A phenylalanine sits on one helix of the target, a four helix bundle protein from Bacteroidota, offering its flat ring to a partner among leucines, lysines and other polar side chains. The starting design for this site was a 64-residue helical minibinder.

Target sequence: MASFTELETWKQARKIRINASRLAKSFPQEEKFRLGDQLVRCSRSIGNNIAEGHGRFHYQDNVRFCVIARGSLSETLDQMIIAKDENLITDDVFNAFQADYDQCMKLLNGYILFIKKKKNNELD

Starting binder: MARRYSDAEMMYVYYLLSAAQAEGDEDAYRRLKAIIARHEASGGILSEEDIEAIRALARRLESR

Predicted starting complex, target first:
């Protein structure tokens, strides 16, 4: 049985989560419980929602969780923009994240389209 | 003939990647990943060979 851990979009979300956690640990102590905590939470939510959707019986539920994951991915970018604006990360770190973000969004949108097409075929 | 592959056209390629994985088609999966990598490396350009491969893989994966 195929596991959610084999999904490319989940693997990319995992990469983002790991990098976000490492960056949050580097923040000044006063930011760890503010921006750092938010960054860790929203970045974890991406993969969590992909995994939960994959475990759902109905394709419609899977789509709904993947849409939530897409929102969390956008929120993670917002937190990274804040981190850059506050000089907590370098431009190079931000640009690397931007590339990872772009890839994750493309993989996630492709996966959502796939589920939607499977849903339509099953309902007929 | 090599040409720029739009965001909308690439969405379809990412869809095919998900379909290849769901079918367990390792050959299609590897070929689609390589096409995505070449598109990224070229700044959005795919060769005629890659475009033909996408069409052939689409037919194979969507026949199920």
């Amino acid at each position: 049985m195929a596991s959610f851990t084999e999904l490319e979009t989940w693997k990319q979300a995992r990469k983002i989560r790991i990098n976000a956690s490492r960056l949050a640990k580097s923040f000044p102590q006063e930011e760890k419980f503010r921006l750092g905590d938010q960054l860790v939470r929203c970045s974890r939510s991406i993969g969590n929602n992909i995994a939960e959707g994959h475990g759902r019986f109905h394709y419609q539920d899977n789509v709904r969780f993947c849409v939530i994951a897409r929102g969390s991915l956008s929120e993670t970018l917002d937190q990274m923009i804040i981190a850059k604006d506050e000089n907590l990360i370098t431009d190079d770190v931000f640009n690397a994240f931007q590339a990872d973000y772009d890839q994750c969004m493309k993989l996630l949108n492709g996966y959502i389209l796939f589920i939607k097409k499977k849903k339509n075929n099953e309902l007929d | 003939m090599a040409r720029r592959y739009s965001d909308a056209e690439m969405m379809y390629v990412y869809y095919l990647l998900s379909a290849a994985q769901a079918e367990g088609d390792e050959d299609a999966y590897r070929r689609l990943k390589a096409i995505i990598a070449r598109h990224e490396a070229s700044g959005g350009i795919l060769s005629e060979e890659d475009i033909e491969a996408i069409r052939a893989l689409a037919r194979r994966l969507e026949s199920r």

The binder's first helix made most of the contacts, with Y15, S18, A19 and A22 gathered around that phenylalanine, the target's F114. Binder residues L17, Q21 and Y29 reached a second patch, around the target's E6 and E8. All structures and binding effects here were computed, and however plausible, none was measured. Each step mutated the best design so far, and only improvements were carried forward.

## Step 1: M11I and E52R

Together, M11I and E52R were predicted to strengthen binding, and both were kept. Isoleucine lay against the target's N109, as methionine had, while position 52 on the binder's third helix had no lasting contact before or after. A stiffer, branched side chain may suit position 11, but the contacts do not show which mutation helped.

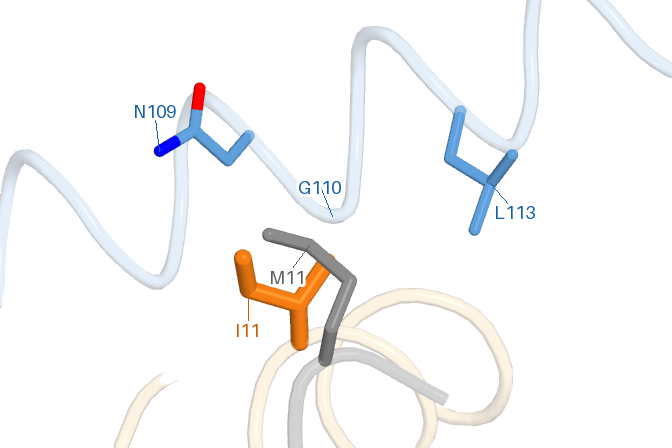
M11I beside the target's N109, G110 and L113, with the old side chain in gray, the new one in orange and target residues in blue. Throughout, dashed lines are the polar contacts of just the one model drawn; a bond that most other predictions lack is treated as absent in the text.

## Step 2: Y12R

Y12R left predicted affinity about the same. Although it lay on the binder's first helix, neither the tyrosine nor the arginine steadily engaged the target. Elsewhere, the binder's D7 lost its contact with the target's K106, at no apparent cost.

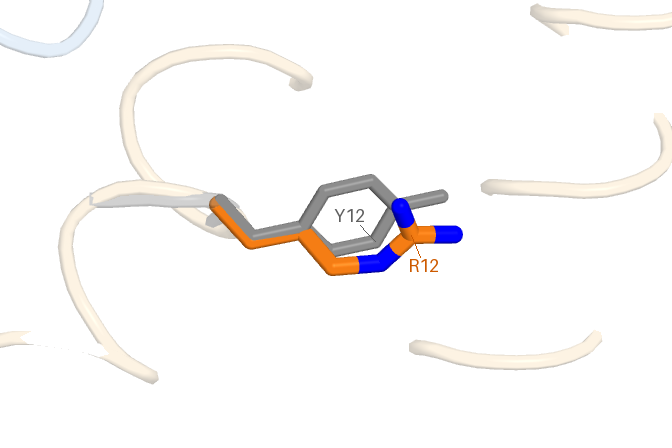
Y12R, with no target residue near enough to be drawn.

## Step 3: I11T and Y14N

Pairing I11T with Y14N made little difference to predicted binding. Threonine still met the target's N109. Asparagine stayed against the target's K106 and L107 but gave up the tyrosine's packing and hydrogen bond with Q103, which suggests that the large ring was dispensable.

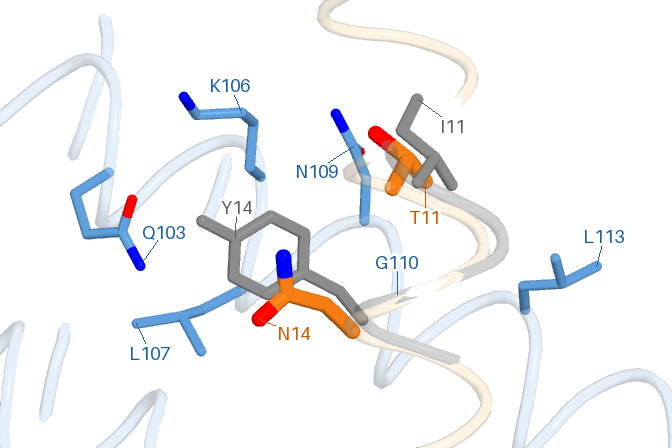
Y14N and I11T near the target's Q103, K106, L107 and N109.

## Step 4: A19S

With A19S, predicted affinity decreased. Both alanine and serine rested on the target's F114, so no lost contact explains the result. One possibility is that a hydroxyl, which is costly to pull out of water, sat less comfortably beside the nonpolar ring.

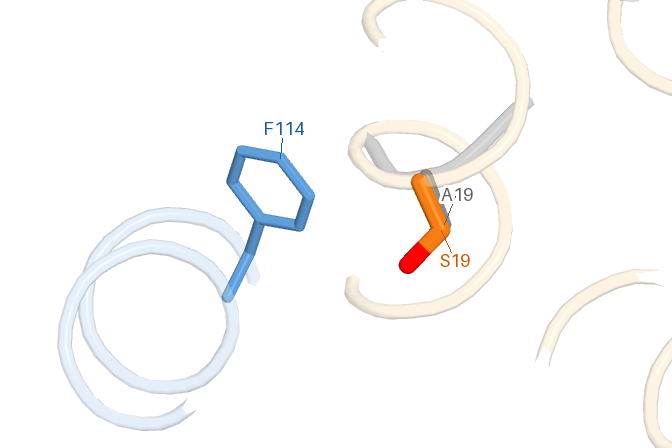
A19S next to the target's F114.

## Step 5: S18Y and Q21S

The combination of S18Y and Q21S was predicted to weaken binding greatly. The binder took up a different position, and its residue 18 left the target's F114 for K106, L113 and a hydrogen bond with N109. Shortening the binder's Q21 removed its hydrogen bond to the backbone of the target's E6. Added bulk, the missing bond or both may have undone the original fit.

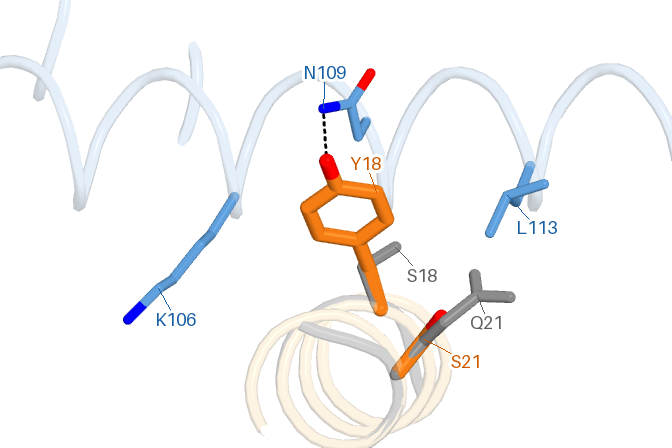
S18Y and Q21S with the target's K106, N109 and L113, the old binder overlaid on the new pose.

## Step 6: I11F and Q21E

I11F and Q21E lowered predicted affinity. Phenylalanine reached the target's L113 as well as N109, while the binder's D7 came away from the target's K106. Glutamate 21 bonded to the target's backbone at E8 instead of E6, bringing two negative side chains close together. Repulsion is a plausible cause, though neither mutation was tried alone.

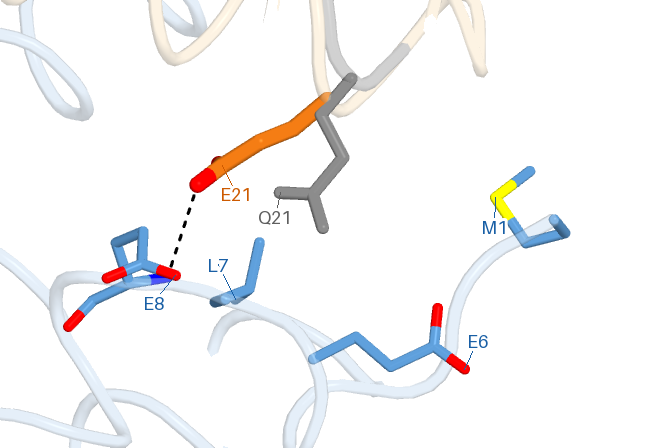
Q21E beside the target's E6, L7 and E8.

## Step 7: Y14I and K33F

When Y14I was combined with K33F, predicted affinity fell sharply. The variant could not be placed reliably on the target, so its contacts are unknown. Previously, Y14 had hydrogen bonded to the target's Q103, and K33, on the binder's second helix, had formed a salt bridge with the target's E8. Neither nonpolar replacement could supply those interactions.

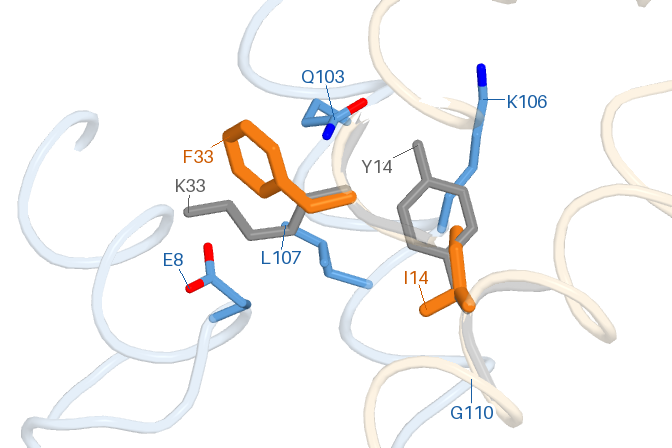
Y14I and K33F overlaid on the earlier design's pose, with the target's E8, Q103, K106 and L107.

## Step 8: Y14A and A19S

Y14A together with A19S increased predicted affinity, and the pair entered the best design so far. Of the tyrosine's target partners, alanine kept only L107, and serine remained on F114. The binder's Y15 gained a hydrogen bond to the target's K117, although its K33 and E40 now approached like charges, the target's K11 and D100 respectively.

Because A19S alone had been unfavorable, the gain points to Y14A. Removing the ring may have let the helix settle better against the target.

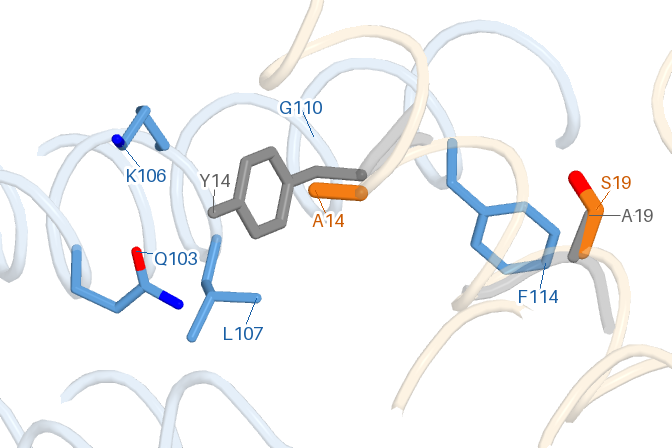
Y14A and A19S with the target's Q103, K106, L107 and F114.

## Step 9: K33A and I36V

K33A and I36V were predicted to weaken binding. Alanine lost the lysine's packing and salt bridge with the target's E8, and valine only grazed the target's Q103, where isoleucine had also brushed L107. The hydrogen bond from binder Y15 to target K117 disappeared too. Escaping the positive charge of the target's K11 apparently did not make up for these losses.

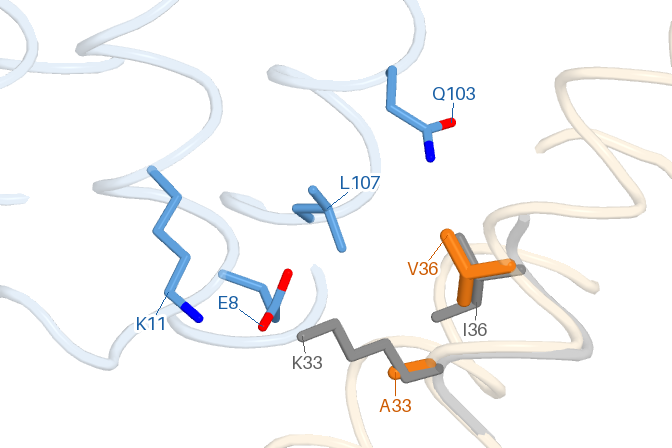
K33A and I36V with the target's E8, K11, Q103 and L107.

## Step 10: Y15L and S18W

Making Y15L and S18W together brought a large decrease in predicted affinity. Tryptophan spread across the target from L7 to F114 and hydrogen bonded to the backbone of L107. Leucine, however, held only the target's L113, giving up G110, F114 and K117. The binder's S19 and Y29 also lost their packing on the target's F114 and E8. A large residue can collect contacts while the interface around it deteriorates.

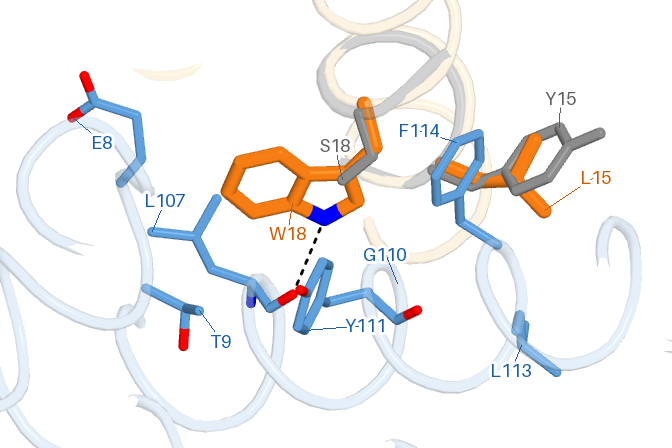
S18W and Y15L among the target's E8, L107, Y111, L113 and F114.

## Step 11: Y12R

Y12R, now tried on the design carrying A14 and S19, had essentially no effect on predicted binding. Again neither side chain made a lasting contact, consistent with a position outside the interface.

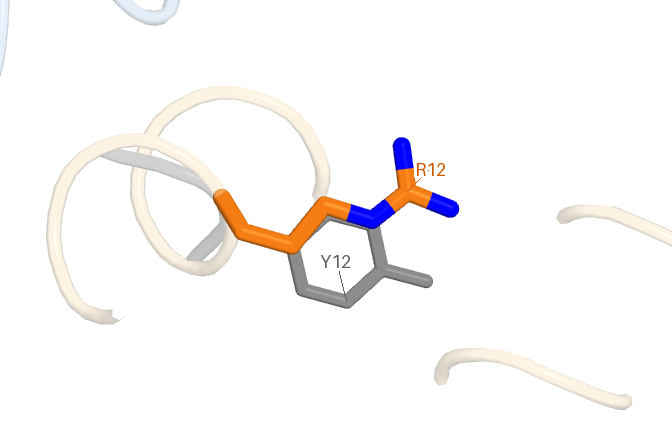
Y12R, with no target residue within drawing distance.

## Step 12: A14F

On its own, A14F decreased predicted affinity. The ring added contact with the target's K106 and kept L107, but the binder's Y15 lost its hydrogen bond to the target's K117, and its E40 no longer sat near the target's D100. This partly reversed step 8, supporting the idea that bulk at position 14 alters how the binder sits.

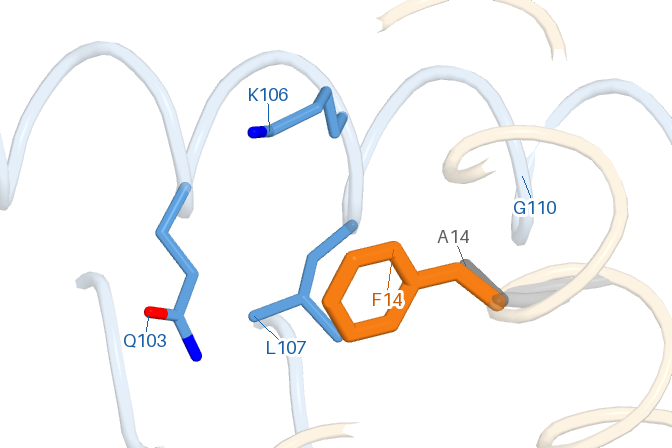
A14F facing the target's Q103, K106, L107 and G110.

## Step 13: I11F and K33E

I11F with K33E was predicted to weaken binding severely, and no dependable bound arrangement emerged. Isoleucine had lain against the target's K106 and N109, and lysine had paired with its E8. Reversing that charge would be expected to turn attraction into repulsion, though the phenylalanine may also have contributed.

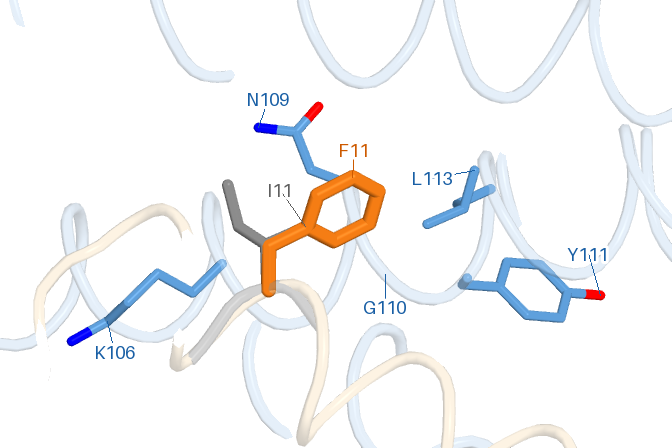
I11F overlaid on the earlier design's pose, near the target's K106, N109 and L113.

## Step 14: Y29R and E40F

After Y29R and E40F, both on the binder's second helix, predicted affinity was roughly unchanged. The binder nevertheless docked differently. Arginine lost the tyrosine's hydrogen bond and packing with the target's E8, while residue 40 moved from the target's D100 and Q103 to F114, K117, K118 and N121. The new contacts may have offset the lost ones, but the variant was not kept.

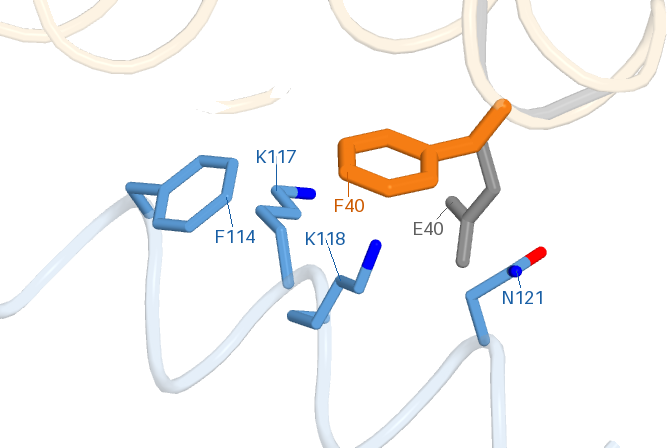
E40F with the target's F114, K117, K118 and N121, the old binder overlaid on the new pose.

## Step 15: K33S

The single mutation K33S caused a steep drop in predicted affinity. Serine made no steady contact where lysine had lain along the target's E8 and paired with its charge. Farther away, binder Y15 lost its bond to target K117, and binder S19 left target F114. The lysine thus seems to have steadied the wider interface, though the contacts do not fully explain why step 9 cost less.

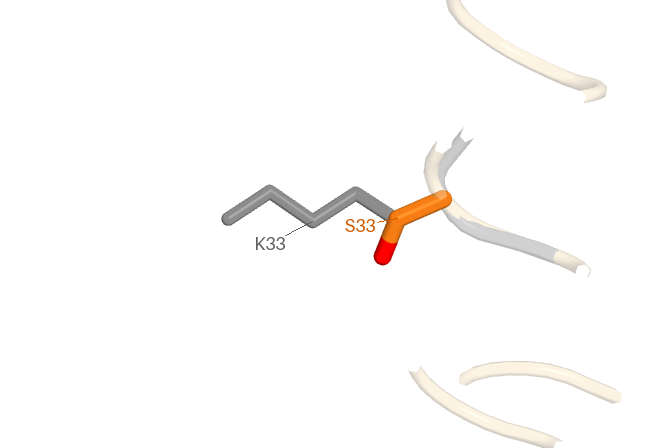
K33S with the old binder overlaid on the new pose and no target residue close enough to draw.

## Step 16: Y15H and E40K

Y15H and E40K were predicted to weaken binding greatly, leaving the binder's placement uncertain. Tyrosine had covered the target's G110, L113, F114 and K117, a surface that the smaller, more polar histidine might fill poorly. Lysine would seem a better neighbor than glutamate for the target's D100, so suspicion falls on Y15H, but the two effects were not separated.

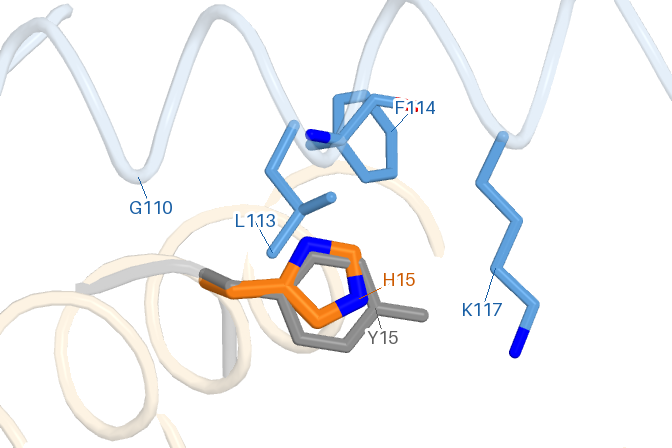
Y15H overlaid on the earlier design's pose, with the target's G110, L113, F114 and K117.

## Step 17: I11M and A22E

With I11M and A22E, predicted affinity went down. Methionine kept the target's N109 but lost K106. Glutamate stayed on the target's F114 and gained a salt bridge with K118. That bridge may not have repaid the cost of a charge beside the aromatic ring, or the reduced packing at binder position 11.

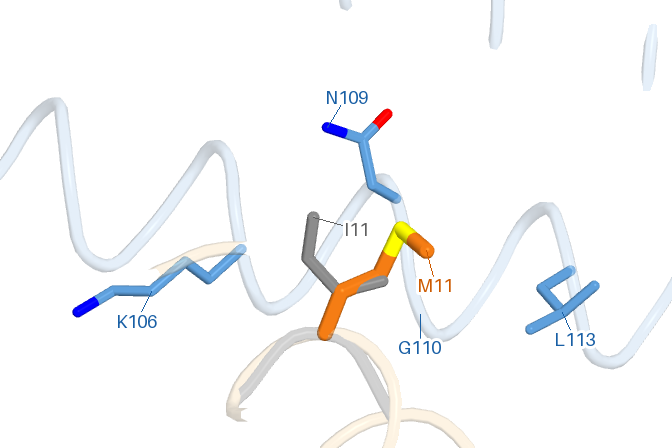
I11M beside the target's K106, N109, G110 and L113.

## Step 18: E40S

E40S was predicted to strengthen binding and was kept. Glutamate had leaned on the target's Q103 with its negative charge close to D100, whereas neutral serine only skimmed Q103. Relief from repulsion probably outweighed the lost packing.

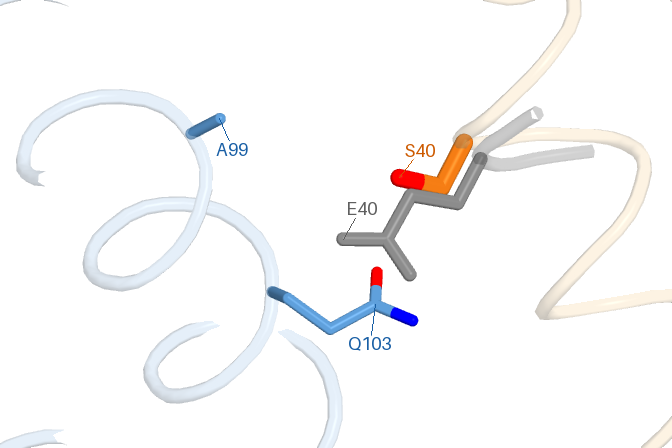
E40S near the target's A99 and Q103.

## What this target wants

The best design overall came from step 18 and carried M11I, Y14A, A19S, E40S and E52R. Its interface was modelled with confidence, and its predicted affinity was far higher than the starting design's.

Final binder: MARRYSDAEMIYVAYLLSSAQAEGDEDAYRRLKAIIARHSASGGILSEEDIRAIRALARRLESR

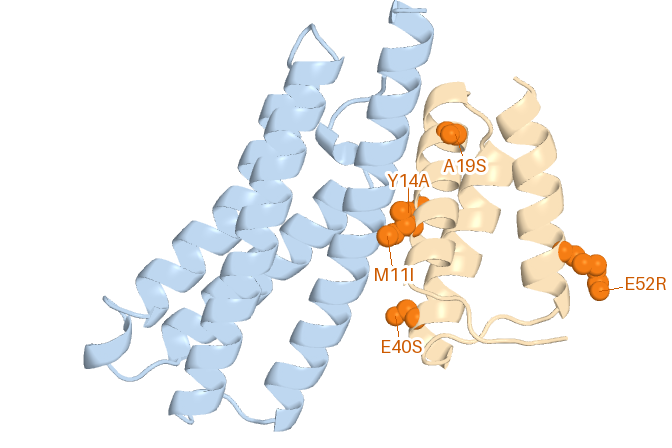
The whole final complex, with the target in pale blue, the binder in pale orange and side chains that differ from the start as orange spheres.

The predictions favor a binder that holds two patches at once. Around the target's F114, they favor a tyrosine at binder position 15, able to cover the nonpolar surface and hydrogen bond to the target's K117, with small residues at 18, 19 and 22. In the final model, the binder's E62 also formed a salt bridge with that lysine. Along the first helix, alanine is preferred to an aromatic ring at 14, and isoleucine suits 11, though that position was only varied in pairs. S19 and R52 were retained without evidence that either helped by itself.

At the target's E8, the predictions favor a lysine at binder position 33, accompanied by L17 and Y29, with neutral Q21 bonding to the target's nearby backbone. Position 40 is better small and uncharged than acidic. The clearest things to avoid are losing the binder's K33, putting a ring at 14 and placing a negative charge beside the target's D100. Paired mutations also argue, less directly, against shrinking the binder's Y15, putting a large aromatic at 18, or introducing an acid at 21 or 22.